A tyrosine on one strand of the target, a translation elongation factor-like protein, marks the site where the starting antibody Fv sits. Small hydrophobic residues lie nearby, and charged loops flank them. Every structure and binding outcome described here comes from computation, with nothing measured.

Target sequence: MANTKLGTITHYYDKIGVGVVDVLAPIKVGDKVKITGSNEFEQEITSMQIEHENIDTAKKGDQVGLKIDQSVKEGDELYKIK

Starting Fv: VH: EVKLHQSGAELVNPGASVKISCKAPGYKYNQFGTEWVKQRPGHGLEWIGEIAPVFGFINYNEKFKDKATFTADTSSNTAYMQLSSLTSDDSAVYYCAKFLRMYWGQGTTVTVSS VL: DIELTQSPSSMYASLGERVTITCKASQDIYKSVNWFQQKPGKSPKTLIYHASKLEDGVPSRFSGSGSGQDYSLIISSLEFEDMGIYYCLQRVTDDLTFGGGTKLELK

In silico complex, binder last:
């Protein structure tokens, strides 16, 4: 089955390793995801932030900052791993 | 159309400083960084830098690092840019923007008297 | 620094004409390109993001295309309200740059 698209990276702060993600489906801290596009790798979501606040759940329509383990570019996509 | 609200026009003396404010409407629009842009007639748009207080991140264009200082007050959804040691070359319209949400402020005209 | 070269720097076009404005980057920018319109006396307005995606509320006569180093903004049928200056912006790194602008005037 195709993996659910969780979101799209709209910006990457490469100096601090943070990706800004437009959320398309629920994301939780602890989720395992695959990032595809300019790079391809898997990671666990270890933290998410809105407005200086750590959050543990993001929902469709949110914009969140995620710690990203490897380099990415605007337009790269996140997919949930079963 | 959603717009960022900037402080009013400034007429200032050479050598002075000016502080421009940029207020986002509501909590959602101030989540991430604010970009600052300079526009002089005949010079197009120049990116000054950005502040993303959520991430403790400030990034200046090298050209402006000794001219501009960014701060923010997240409780009021307001970002600030201070311009120091003003000269006639600093006379311009200054914009704030949120490129992640594709919004611009209305601009703040700074005029440095001769 | 990534340099963006817009062409033409200015142009005249007639109502209903198809207009193409180009933005050439000094290196690959991976479609990390935004296009802005600035009407006289107004702040810039975002038209296109990520090279080809239309911002909400922007008329469908505007489109963007391109990849690698070469990008275009297209107005399929020019209208009176499209007069102004058009800018591209690259966002591939934390050091953003604008193109020099293209002034579009109606005949």
């Amino acid at each position: 089955m195709a993996n659910t698209k969780l979101g799209t990276i709209t910006h990457y702060y490469d100096k601090i390793g943070v990706g800004v993600v437009d959320v398309l489906a629920p994301i939780k801290v602890g989720d395992k995801v695959k990032i595809t596009g300019s790079n391809e790798f898997e990671q666990e979501i270890t933290s998410m932030q809105i407005e200086h606040e750590n959050i543990d759940t993001a929902k469709k329509g949110d914009q969140v900052g995620l710690k990203i383990d490897q380099s990415v570019k605007e337009g790269d996509e996140l997919y949930k791993i079963k | 159309e959603v717009k960022l609200h900037q402080s009013g026009a400034e007429l200032v003396n050479p050598g002075a400083s000016v502080k421009i404010s940029c207020k986002a409407p509501g909590y959602k629009y101030n989540q991430f960084g604010t970009e600052w842009v300079k526009q002089r007639p005949g010079h197009g748009l120049e990116w000054i830098g950005e502040i993303a207080p959520v991430f403790g991140f400030i990034n200046y264009n090298e050209k402006f690092k000794d001219k501009a200082t960014f701060t923010a007050d997240t409780s009021s959804n307001t970002a600030y840019m201070q311009l120091s040691s003003l000269t006639s070359d600093d006379s311009a319209v200054y914009y704030c923007a949120k490129f992640l949400r594709m919004y611009w402020g209305q601009g703040t005209t700074v005029t440095v008297s001769s | 620094d990534i340099e963006l070269t817009q062409s033409p720097s200015s142009m005249y076009a007639s109502l209903g004409e198809r207009v193409t404005i180009t933005c050439k980057a000094s290196q690959d920018i991976y479609k990390s390109v935004n296009w802005f319109q600035q009407k006289p006396g107004k702040s810039p307005k975002t038209l296109i993001y990520h090279a080809s995606k239309l911002e909400d509320g922007v008329p469908s006569r505007f489109s963007g295309s391109g990849s690698g180093q070469d990008y275009s903004l297209i107005i399929s049928s020019l209208e009176f309200e499209d007069m102004g200056i058009y800018y591209c912006l690259q966002r591939v790194t934390d050091d953003l740059t604008f193109g020099g602008g293209t002034k579009l005037e109606l005949k």

HC and LC denote the binder's heavy and light chains, and numbering runs sequentially along each chain. At the start, HC CDR-H2 gathers around target Y13 and I16, CDR-H1 lies across target V20, E51 and Q63, and the LC meets the target loops bearing D14, K15, K73 and E74. Each variant is made from the running best and compared with it.

The first variant combines HC G33→L in CDR-H1 with HC R101→T in CDR-H3. The glycine only grazes target Y13, and the arginine only grazes target Q63. Predicted binding by this variant trails that of the running best, so the starting design stays. No reliable pose emerges from which to read new contacts. Leucine may not fit where glycine sits so close to Y13, but either replacement could be responsible.

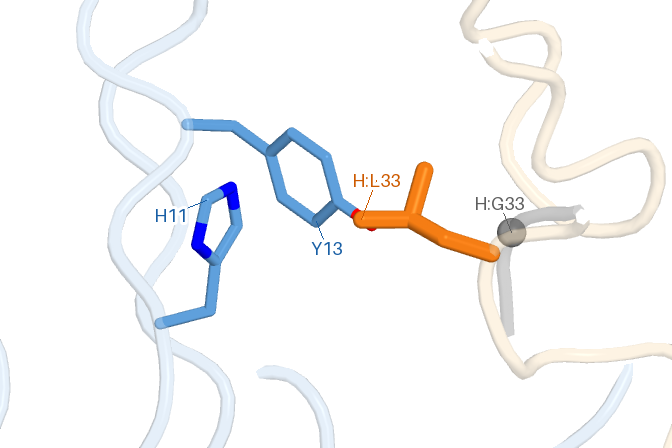
HC G33→L near target H11 and Y13, with the variant overlaid on the earlier pose, the old side chain in gray, the new one in orange and target residues in blue. Throughout, dashed lines are the polar contacts of just the one model drawn; the discussion ignores those that don't recur across predictions.

HC Q31→L replaces a CDR-H1 glutamine that rests against target I50 and E51. Predicted affinity increases relative to the running best, and the replacement is carried forward. The leucine makes no consistent target contact in this model, and neighboring HC F32 loses touch with target V64, so the contacts do not explain the gain.

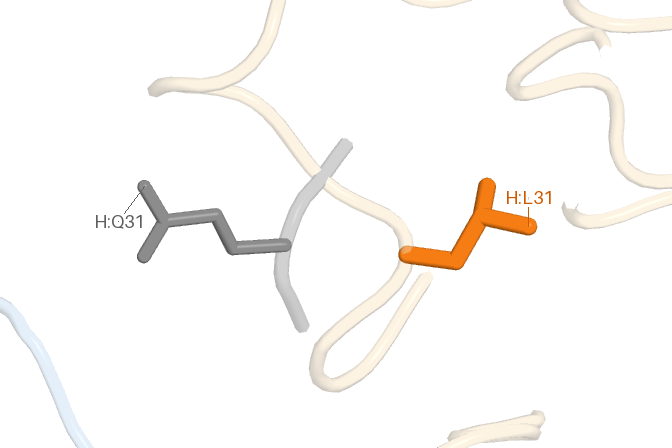
HC Q31→L, with the old binder overlaid on the new pose and no target residue near enough to be drawn.

HC F32→Y and HC A52→V come together. The CDR-H1 phenylalanine lies against target Q63, and the CDR-H2 alanine against target Y13. With both in place, modelled binding is stronger than for the running best, and both are kept. HC Y32 hydrogen-bonds to target T10 and Q63 while its ring meets V20 and Q63, and HC V52 stays on Y13. Elsewhere, HC L31 settles against target V20, and LC R91 loses its salt bridge to target E74. The added hydroxyl plausibly suits the polar residues beside V20, and valine may fill the space at Y13 more fully, but their shares of the gain cannot be separated.

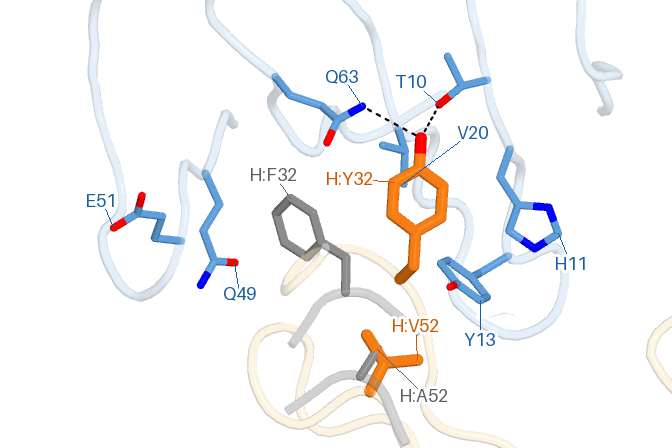
HC F32→Y and HC A52→V, with target residues including T10, Y13, V20 and Q63.

The next variant pairs HC L31→Y with HC F57→E. The leucine now sits on target V20, Q63 and V64, and the CDR-H2 phenylalanine covers target Y13, K15 and I16. Carrying these replacements, the binder is predicted to bind far worse than the running best, and neither is kept. HC Y31 touches target I50 and Q63 and hydrogen-bonds to the Q63 backbone, while HC E57 retains only I16. Backbone hydrogen bonds from HC G33 to target Y13 and from HC V54 to target Q49 disappear, as does the packing of HC N59 against target K15. The LC gains contacts with target S38 and E74, evidently too little to compensate. Both replacements give up hydrophobic packing, and either could account for the loss.

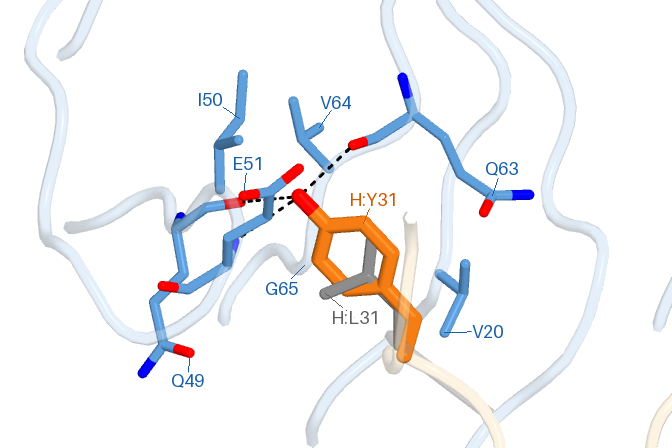
HC L31→Y, with target residues including V20, I50, Q63 and V64.

HC L31→V shortens the side chain on target V20, Q63 and V64, while LC R91→A trims a CDR-L3 arginine that only brushes target H11. So modified, the binder is expected to perform like the running best, which stays in place. The valine keeps the leucine's partners, and the alanine remains marginal at H11. LC Y30 and S32 pick up target S38 and E74 respectively, and HC Y32 no longer leans on target Q63. Unless opposing effects cancel, a smaller aliphatic residue suffices at HC 31, and the arginine adds little in this pose.

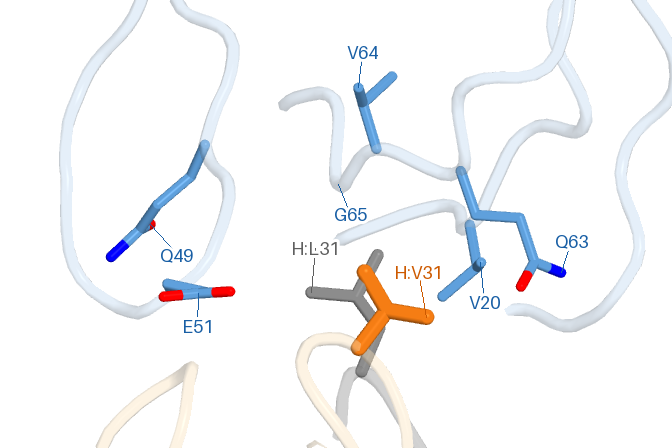
HC L31→V, with target residues including V20, Q63 and V64.

HC V54→A alters a CDR-H2 valine that lies against target E51 and H52 and hydrogen-bonds through its backbone to target Q49. Here the computed call is that binding is flat, and the valine stays. The alanine makes only glancing contact with Q49 and H52, while HC F55 gains target V20. The valine's contacts appear dispensable, or else the neighboring ring makes up for them.

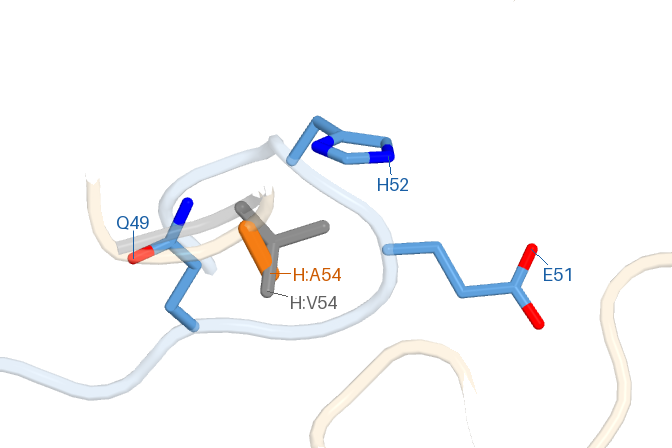
HC V54→A beside target Q49, E51 and H52.

HC V54→A returns alongside HC L31→F, changing both the valine at target Q49, E51 and H52 and the leucine on target V20, Q63 and V64. Predicted binding by this variant falls short of the running best, and it is set aside. HC F31 keeps the leucine's partners and reaches target I50 and E51, with a backbone hydrogen bond to target Y13. HC A54 holds only the backbone bond to Q49. Since the alanine is tolerated alone, the phenylalanine is the likelier cause, perhaps because its ring is too bulky here.

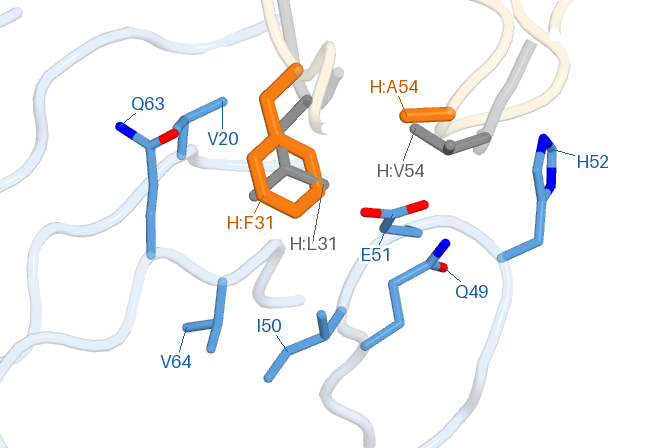
HC L31→F and HC V54→A, with target residues including V20, I50, E51, H52 and V64.

HC N30→T replaces a CDR-H1 asparagine that just skims target H52. Predicted affinity is maintained at the level of the running best, and the replacement is not adopted. The threonine skims target E51 instead, which suggests that this position is too peripheral for an exchange of small polar residues to matter.

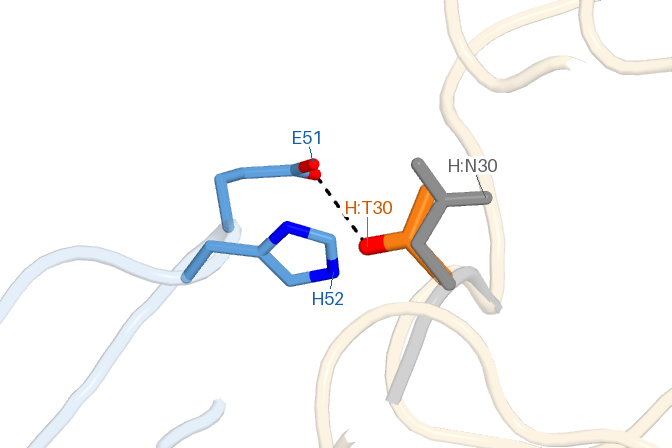
HC N30→T near target E51 and H52.

HC L31→W, made alone, puts an indole where leucine meets target V20, Q63 and V64. With tryptophan in place, modelled binding is much weaker than for the running best, so leucine stays. HC W31 keeps those partners, spreads onto target Q49, I50 and E51, and has a backbone hydrogen bond to target Y13. Meanwhile HC V54 loses Q49 and E51, and HC F55 loses target G65. The large ring probably crowds CDR-H2 out of position. Every variant with an aromatic residue at HC 31 fares worse, so touching more of the target from here is no advantage in itself.

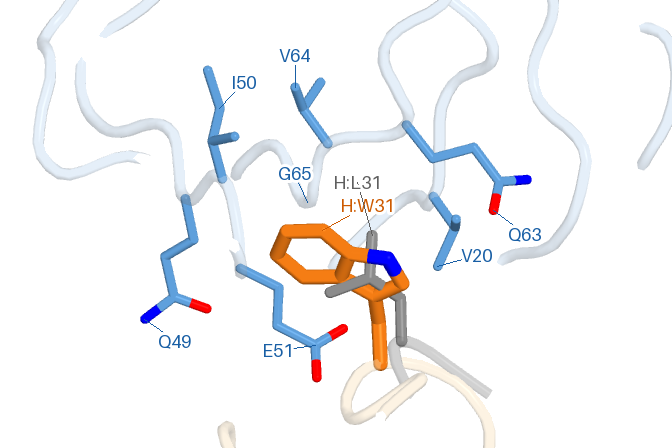
HC L31→W, with target residues including V20, Q49, I50, E51 and G65.

HC F55→K replaces the CDR-H2 ring that nestles among target Y13, I16, V18, Q49 and G65. Carrying lysine, the binder is predicted to bind far worse than the running best, and the phenylalanine is retained. The lysine hardly reaches Q49 and abandons the rest. HC V54 gains V18 but loses target Q49, E51 and H52. This largely nonpolar patch seems to need a hydrophobic cover, which a flexible, charged side chain supplies poorly.

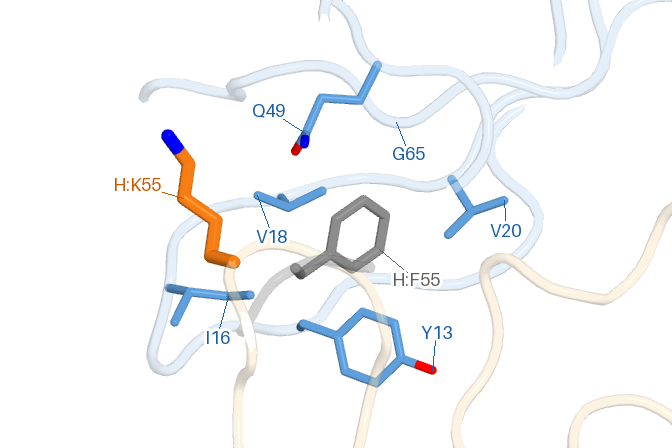
HC F55→K, with target residues including Y13, I16, V18, Q49 and G65.

LC R91→Y changes the CDR-L3 arginine that has only a slight contact with target H11. The resulting binder is expected to outperform the running best, and the replacement is carried forward. The tyrosine both rests against target E74 and hydrogen-bonds to it. Its rigid ring may hold a donor at the carboxylate more steadily than arginine, whose salt bridge comes and goes between variants. Alanine would offer neither interaction.

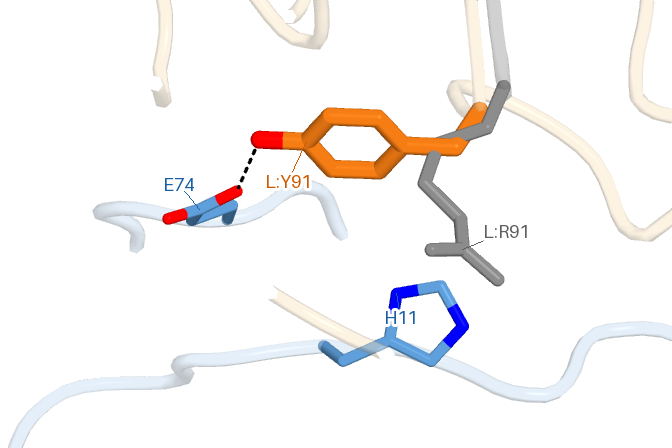
LC R91→Y beside target H11 and E74.

HC K28→T and HC L100→P are made together. The CDR-H1 lysine has no lasting target contact, and the CDR-H3 leucine lightly touches target T10, H11 and E74. The computed call is that binding is level with the running best, and neither is kept. Neither new residue engages the target, and the hydrogen bond from LC H50 moves from the E74 side chain to its backbone. Both positions seem to contribute little directly.

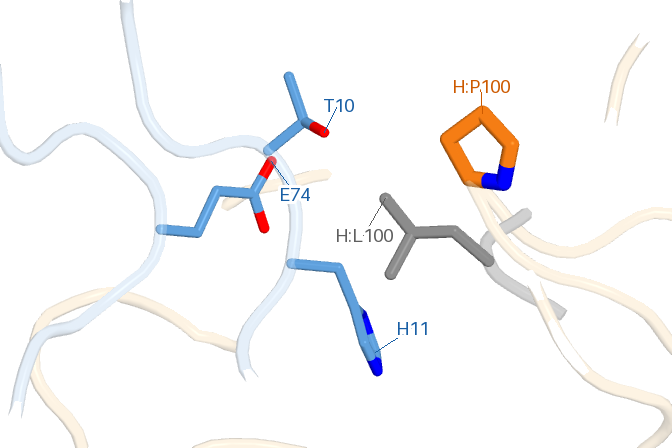
HC L100→P near target T10, H11 and E74.

HC Y32→V removes the tyrosine that hydrogen-bonds to target T10 and Q63 and lies against H11, V20 and Q63. Predicted binding by this variant trails the running best by a wide margin, so tyrosine stays. The valine merely grazes target Y13, and a new contact between HC F55 and V20 does not make up the loss. Valine is probably too short to span this surface and has no side-chain group for hydrogen bonding. Ring and hydroxyl go together here, so their separate worth is unresolved.

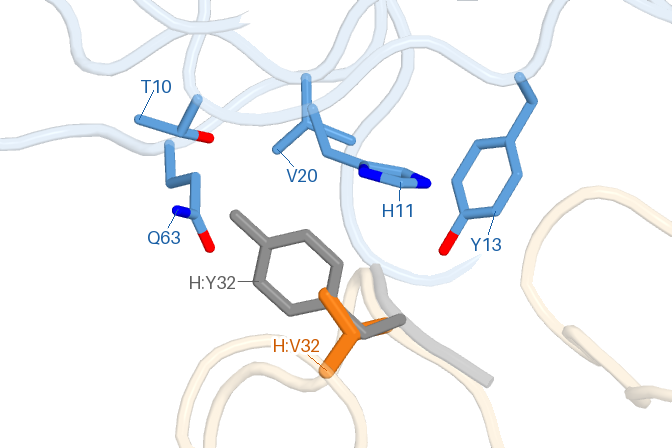
HC Y32→V, with target T10, H11, Y13, V20 and Q63.

HC G56→D adds a charge at a CDR-H2 position with no regular target contact. Predicted affinity holds steady against the running best, and the glycine remains. The aspartate also stays clear of the target, which likely explains why it is tolerated between HC F55 and F57.

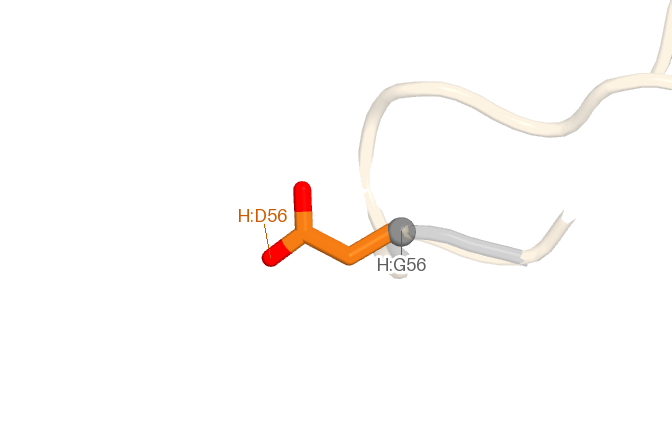
HC G56→D, with no target residue near enough to be drawn.

HC Y29→S replaces a CDR-H1 tyrosine that has no stable contact with the target. With serine in place, modelled binding is about the same as for the running best, which is retained. The serine comes just within reach of target E51, and LC Y91 loses its packing against target E74. Unlike HC Y32, this tyrosine appears to lie outside the working interface.

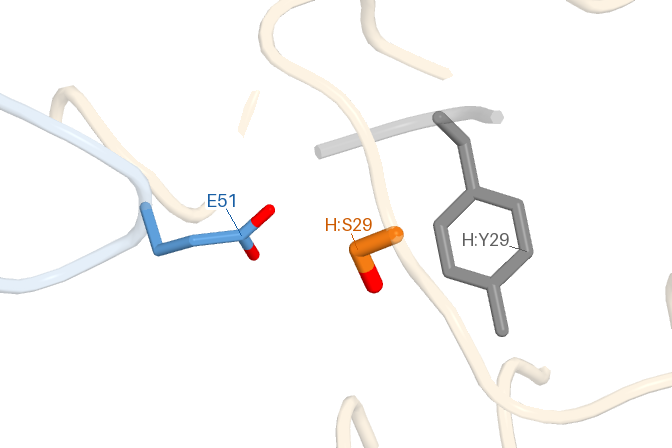
HC Y29→S near target E51.

The best design overall carries HC Q31→L, HC F32→Y, HC A52→V and LC R91→Y. It is predicted to bind far better than the starting Fv, and its interface is modelled with confidence.

Final Fv: VH: EVKLHQSGAELVNPGASVKISCKAPGYKYNLYGTEWVKQRPGHGLEWIGEIVPVFGFINYNEKFKDKATFTADTSSNTAYMQLSSLTSDDSAVYYCAKFLRMYWGQGTTVTVSS VL: DIELTQSPSSMYASLGERVTITCKASQDIYKSVNWFQQKPGKSPKTLIYHASKLEDGVPSRFSGSGSGQDYSLIISSLEFEDMGIYYCLQYVTDDLTFGGGTKLELK

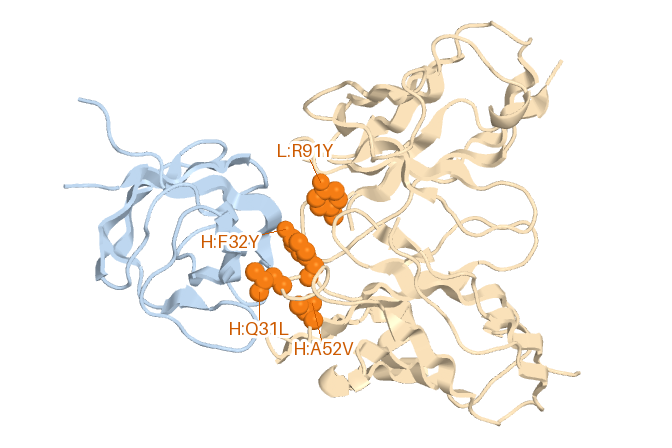
The whole final complex, with the target in pale blue, the binder in pale orange and side chains that differ from the start as orange spheres.

The predictions favor a binder that covers the target's nonpolar strand surface and hydrogen-bonds to its polar rim. The clearest needs are a hydrophobic ring at HC 55, over target Y13, I16 and V18, and a tyrosine at HC 32, reaching across target V20 to T10 and Q63. HC 31 suits a compact aliphatic residue, leucine or apparently valine, and tyrosine at LC 91 is preferred to arginine for engaging target E74. Around target Y13, the best design has HC G33, V52 and F57, although no variant tests these singly. LC D94 and D95 meet target K15 and are untested.

The predictions argue against aromatic bulk at HC 31, a short side chain at HC 32 and lysine at HC 55. Leucine at HC 33, threonine at HC 101 and glutamate at HC 57 are suspect, each appearing only in a pair with weaker predicted binding. HC 28, 29, 30, 54, 56 and 100 accept the replacements tried, with no predicted gain.